# Designing a minibinder against a Pseudomonas DUF3237 domain-containing protein

Target sequence: MNSPTYPQTAQLEHVMTLDVLIDQGEVLGRCADGYRVNYPILGGTFEGRGVSGRILPGGADTYRLRPDGVGELDARYSLMSADGDLINIHNIGLLLLTEQGKAMASRDIWPVPEAEYHCTCTPRFQVAEGALSWLGQQTFIGRVHYPSADRVLIHCFALPAGC

Starting binder: SSDLLLLYFIRQHLKRLARRFRENPEEVVEQFRRNPAQLRSYVEEFEELAEKSGGGNEEVIEELRKVLEEILRRVPAAA

Structure prediction before any mutation:
Amino acid sequence: MNSPTYPQTAQLEHVMTLDVLIDQGEVLGRCADGYRVNYPILGGTFEGRGVSGRILPGGADTYRLRPDGVGELDARYSLMSADGDLINIHNIGLLLLTEQGKAMASRDIWPVPEAEYHCTCTPRFQVAEGALSWLGQQTFIGRVHYPSADRVLIHCFALPAGC
Amino acid sequence: SSDLLLLYFIRQHLKRLARRFRENPEEVVEQFRRNPAQLRSYVEEFEELAEKSGGGNEEVIEELRKVLEEILRRVPAAA
Repeated sequence: MNSPTYPQTAQLEHVMTLDVLIDQGEVLGRCADGYRVNYPILGGTFEGRGVSGRILPGGADTYRLRPDGVGELDARYSLMSADGDLINIHNIGLLLLTEQGKAMASRDIWPVPEAEYHCTCTPRFQVAEGALSWLGQQTFIGRVHYPSADRVLIHCFALPAGC
Repeated sequence: SSDLLLLYFIRQHLKRLARRFRENPEEVVEQFRRNPAQLRSYVEEFEELAEKSGGGNEEVIEELRKVLEEILRRVPAAA
């Protein structure tokens, strides 16, 4: 009888891309837990494995700049599939800039080049039972890109089952 | 450092106030007459921006200073 193995490596598989349109920031300012800005979500599109559609206007990223300089993304919004399925998303992420990226931002340059930031996230989905149940049955990791000041591009990856 | 990214957000906050004041100065003045503490908060953010900003920002800082000084003249309770 062979003992089970516990691999220390894994492959990620792309399952969905969200292209999120955001509004200008609505600044709360210095709060007890950091400097806060809300970014309303205006719409967008998504495309994934076996599901595609649009991002509904509404919701926001309730962004927080932590005292240690890490940006925390905290976005809640909804998607509508081409087949009429409503999907909720709650996406929490971390945005880190290089020192050069911070200096560029301090000179009113945003977005900064891809090399000057690292942004990752853990999107979670809520769906009704049915063909899209798999979205609520996995954990995902994502990579976030900023192609322009009003767009957020999110690639979502699954960790497929081992065996 | 962390201060540089904070200054980016403070500058965006103050620039938005400056745009609002240019577009509708009476609305902004009335807002702060009702809530002078809110204007004092903007002034504190400006002081932090002006103190911690490096070279290359002088024109933006001077523009924001002029806007805040004009609003303060019209809202003396915030002084």

All structures and outcomes below come from prediction rather than measurement.

## Helix 1 and the helix 3 scaffold

Round 1 pairs F9I with I10V in the binder's first helix, and the pair is expected to weaken the complex greatly. In the starting design, our reference, F9 packs against target Y35, V37, Y63 and L65, while I10 touches Y35. The variant has no reliable pose. Both new side chains are smaller and may underfill this hydrophobic surface, but their effects cannot be separated.

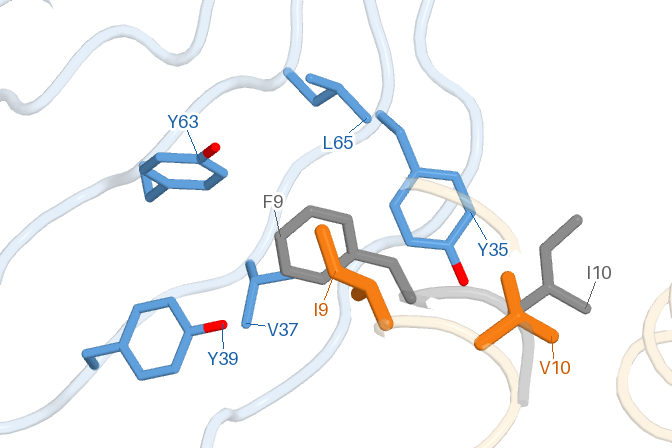
F9I and I10V near target Y35, V37, Y63 and L65, with old side chains gray, new ones orange and target residues blue. These views use one predicted model apiece and draw its polar contacts as dashes; a bond that most other predictions lack is treated as absent in the text.

Round 2 tries L49F in helix 3, which, per the model, greatly enhances recognition of the target. Neither leucine nor phenylalanine makes a stable target contact here, although binder R11 gains a salt bridge to target D108. The larger ring may improve packing within the binder, but the contacts do not establish that. This design becomes the reference.

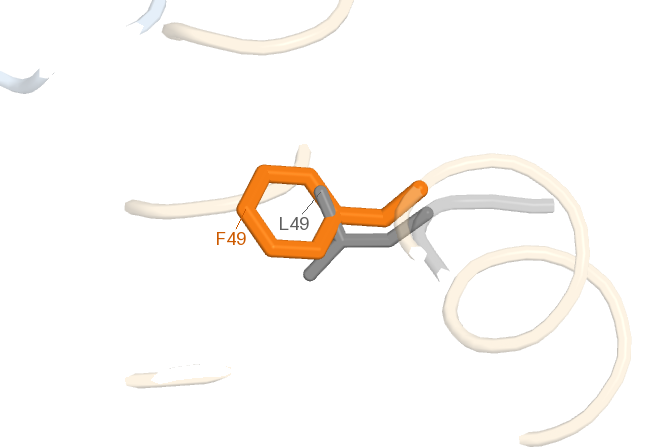
L49F, with no target residue near enough to draw.

## The N-terminal turns of helix 1

In round 3, the predicted effect of L4N on binding is a reduction. L4 lies against K102, A103 and S106 on a target helix. Asparagine instead sits by target L65 and G69, hydrogen bonding to the backbone of G69 and L95, and binder R11 loses its salt bridge. The polar side chain seems to favor a shifted pose whose hydrogen bonds do not repay the lost packing. L4 stays.

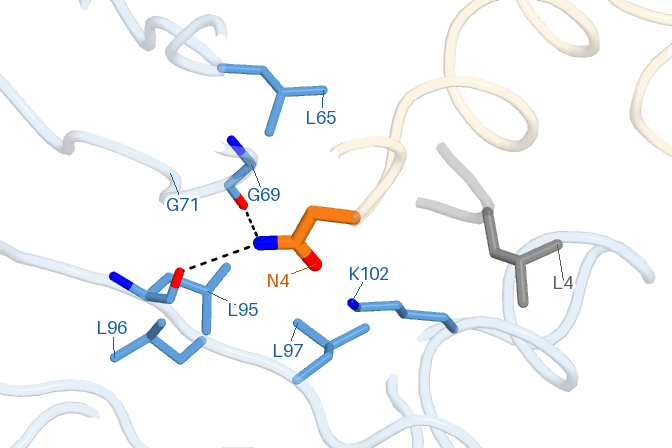
L4N near target L65, G69, L95 and K102, with the old binder overlaid on the new pose.

For Y8W in round 4, the model reports impaired binding. Y8 rests on target A105 and W110. Tryptophan keeps both, reaches S106, and hydrogen bonds to D108 and the A105 backbone. Its neighbors fare less well: binder L5 exchanges target L97 for K102, L6 loses L65, and L7 loses S106. The bulkier ring plausibly displaces the helix, so we keep Y8.

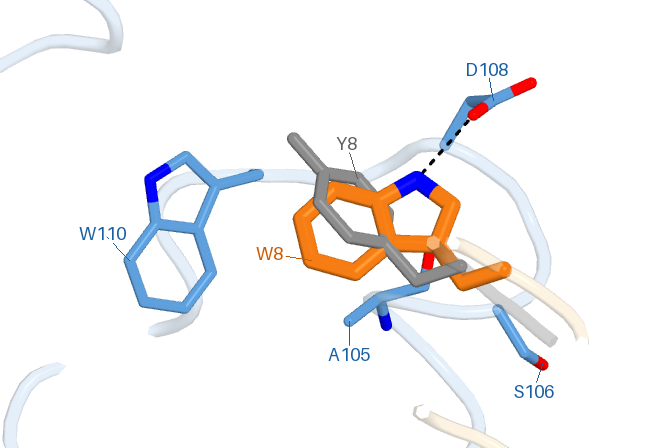
Y8W beside target A105, S106, D108 and W110.

When round 5 introduces L4Y and L5E together, predicted binding is greatly weakened. L4 normally meets the target helix and L5 covers target L65 and L97, but the variant cannot be placed with confidence. Burying a carboxylate against leucines is a likely cost, though the tyrosine may also contribute. Neither substitution is kept.

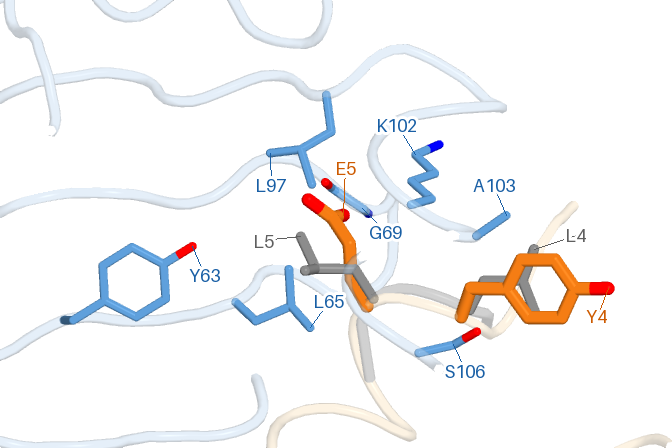
L4Y and L5E near target L65, L97, K102, A103 and S106.

Round 6 makes L5F, which is expected to strengthen the complex. Phenylalanine retains leucine's contacts with target L65 and L97 and adds L95, A105 and W110. The ring appears to fill a hydrophobic pocket between the target's strands and helix that leucine only partly occupies. The reference now carries L49F and L5F.

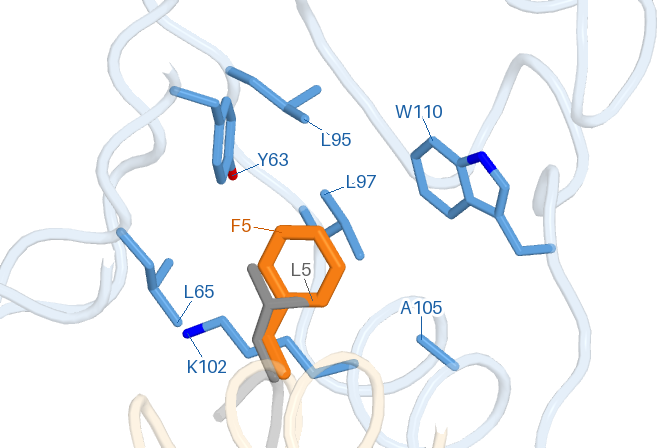
L5F among target L65, L95, L97, A105 and W110.

## The middle of helix 1 and its neighbors

Round 7 tests R11M, which, according to the model, probably leaves recognition intact. R11 packs against target D108, forms a salt bridge with it, and hydrogen bonds to the S106 backbone. Methionine keeps only the packing. These polar bonds therefore seem to add little, perhaps because water competes for them. The reference keeps R11.

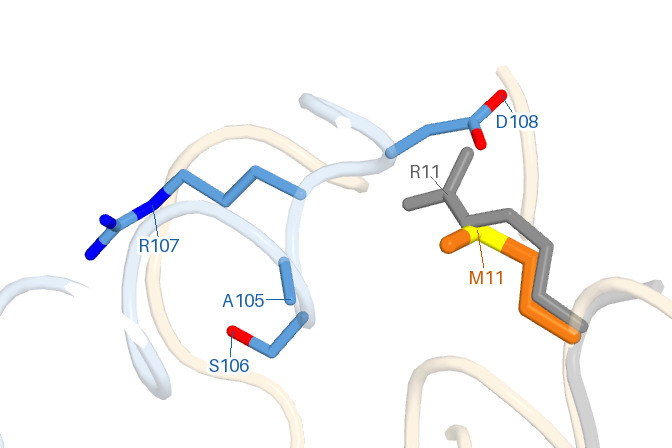
R11M beside target S106 and D108.

In round 8, F9L reduces predicted binding relative to the reference. Leucine still touches target Y35 and L65 but no longer reaches V37 or Y63, and binder F5 loses target L95. Hydrophobicity alone is evidently not enough: this site seems to need the ring's reach, which also fits round 1. F9 stays.

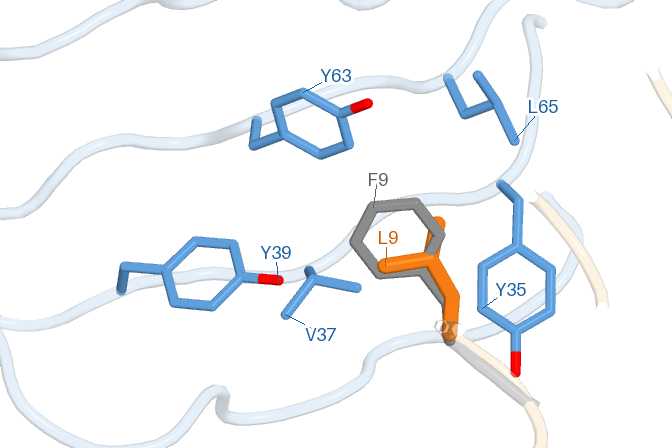
F9L facing target Y35, V37, Y63 and L65.

Round 9 combines F9L and R11M, and the model output is impaired binding. The losses of the two single substitutions recur, and binder L7 also leaves target S106. A new hydrogen bond from binder R19 to target Q24 does not compensate. Rounds 7 and 8 point to F9L as the likely cause, and the pair is dropped.

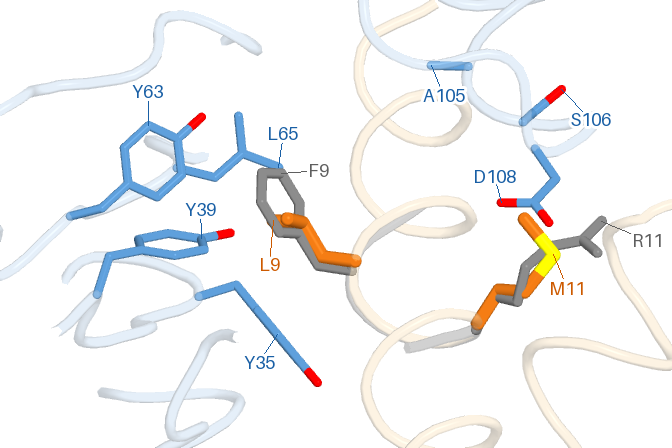
F9L and R11M near target Y35, Y63, L65, S106 and D108.

When H13W and E45W enter the reference in round 10, predicted binding falls sharply. H13 packs against target V27, while E45, in helix 3, both touches and hydrogen bonds to target Y35. No trustworthy pose emerges with the tryptophans. Two large rings may crowd this edge of the interface, but we cannot blame either individually. Both original residues stay.

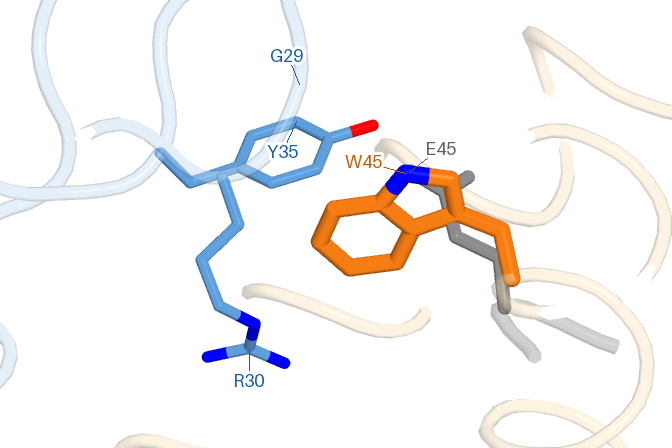
E45W near target G29, R30 and Y35.

Round 11 makes L7A, which is expected to weaken the complex. L7 leans on target S106, which alanine scarcely reaches. Binder F5 picks up target K102, and the backbone of binder S53 hydrogen bonds to S106, yet these gains fall short. Leucine's bulk probably helps seat helix 1 against the target helix, and it is retained.

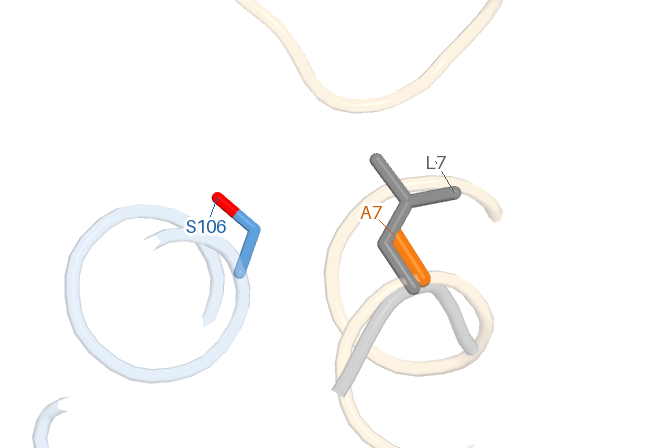
L7A beside target S106.

Round 12 pairs F5N with I10F, which, per the model, severely impairs recognition. N5 keeps target L65, touches K102 and hydrogen bonds to the G69 backbone, but gives up L95, L97, A105 and W110. Binder L4 also loses target A103 and S106. F10 packs on target Y35 just as I10 does. The emptied pocket is the likelier explanation, although neither substitution is tested alone. The reference stands.

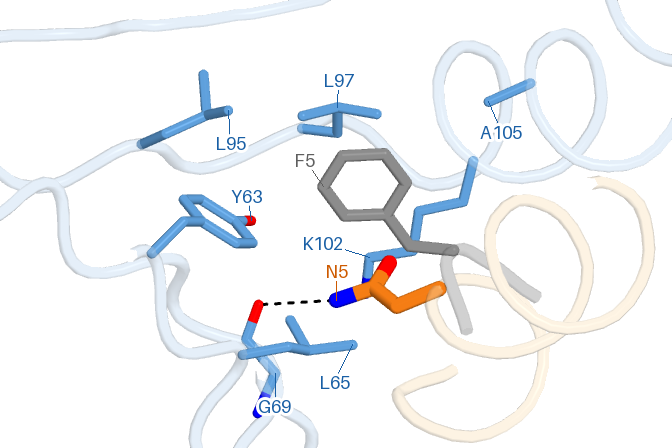
F5N near target L65, G69, L95, L97 and K102.

## The far end of helix 1 and positions off the interface

In round 13, the computed effect of R16G with F21Y is an improvement in binding. R16 hydrogen bonds to target Q24 and the G25 backbone; glycine makes no lasting target contact, and neither does F21 or Y21. The contacts do not explain the gain, particularly as glycine usually destabilizes helices, and neither substitution can take sole credit. Both join the reference.

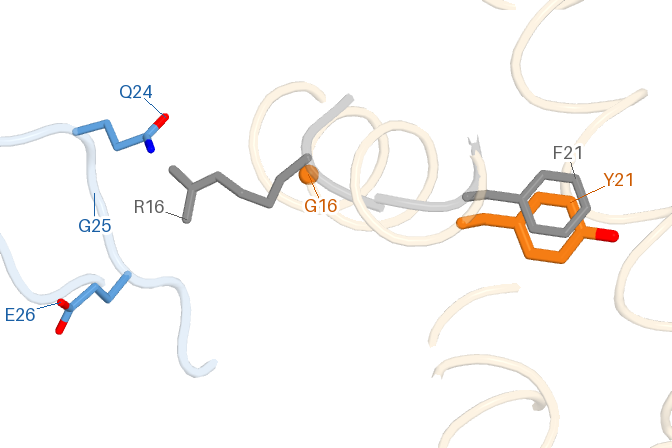
R16G and F21Y, with target Q24, G25 and E26.

For P76G in round 14, the model reports essentially unaltered binding. This position lies in the binder's C-terminal loop, where neither residue steadily touches the target. Extra flexibility there apparently matters little, and P76 stays.

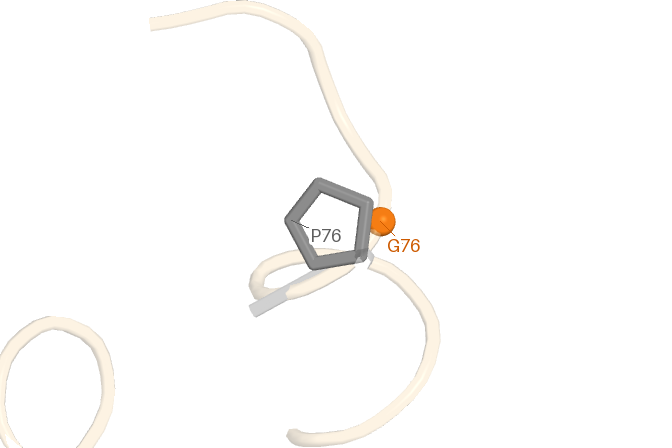
P76G, with no target residue within drawing range.

When round 15 introduces E59A into helix 4, predicted binding is left about the same. Neither glutamate nor alanine engages the target consistently, so removing the charge has no evident bearing on the interface. E59 stays.

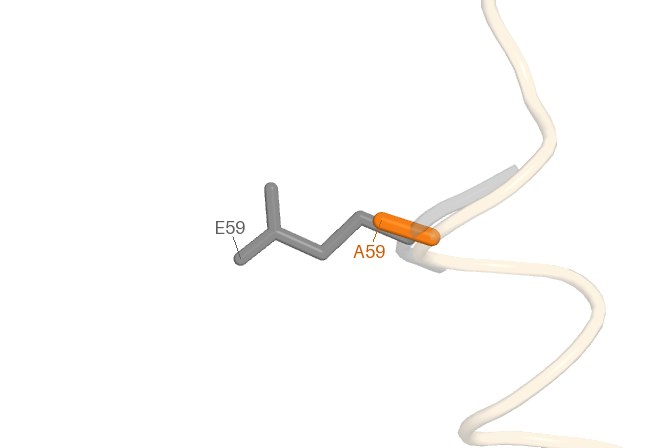
E59A, with no target residue close enough to show.

## The complex as a whole

The best design is the reference from round 13, carrying L5F, R16G, F21Y and L49F. Its interface is modelled with confidence, and its predicted binding is far better than that of the starting design.

Final binder: SSDLFLLYFIRQHLKGLARRYRENPEEVVEQFRRNPAQLRSYVEEFEEFAEKSGGGNEEVIEELRKVLEEILRRVPAAA

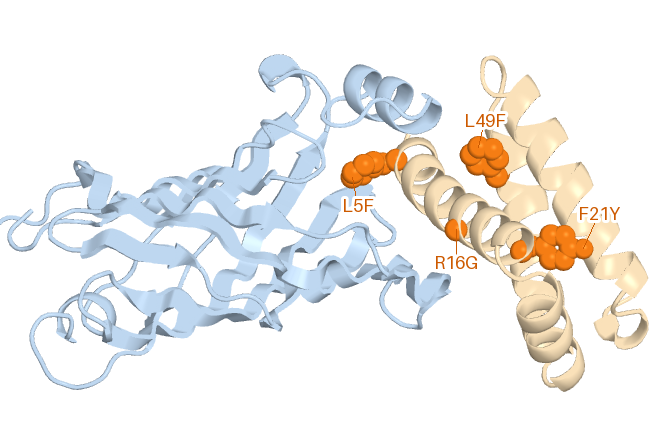
The final complex, with the target pale blue, the binder pale orange and side chains that differ from the start as orange spheres.

The predictions favor a hydrophobic face on helix 1, built around two phenylalanines. Binder F5 fills the pocket formed by target L65, L95, L97, A105 and W110, while F9 spans target Y35, V37, Y63 and L65. Around them, leucines at binder positions 4 and 7 meet the target helix, and tyrosine suits position 8 better than tryptophan. Binder L6, I10, H13 and E45 surround target Y35, though none is tested alone.

Peripheral polar contacts look more negotiable: position 11 tolerates methionine, and the R16 hydrogen bonds are absent from the best design. Phenylalanine is strongly favored at position 49 despite lacking steady target contact. The predictions argue against polar side chains at positions 4 and 5, smaller ones at 7 and 9, and tryptophan at 8 or at 13 and 45 together.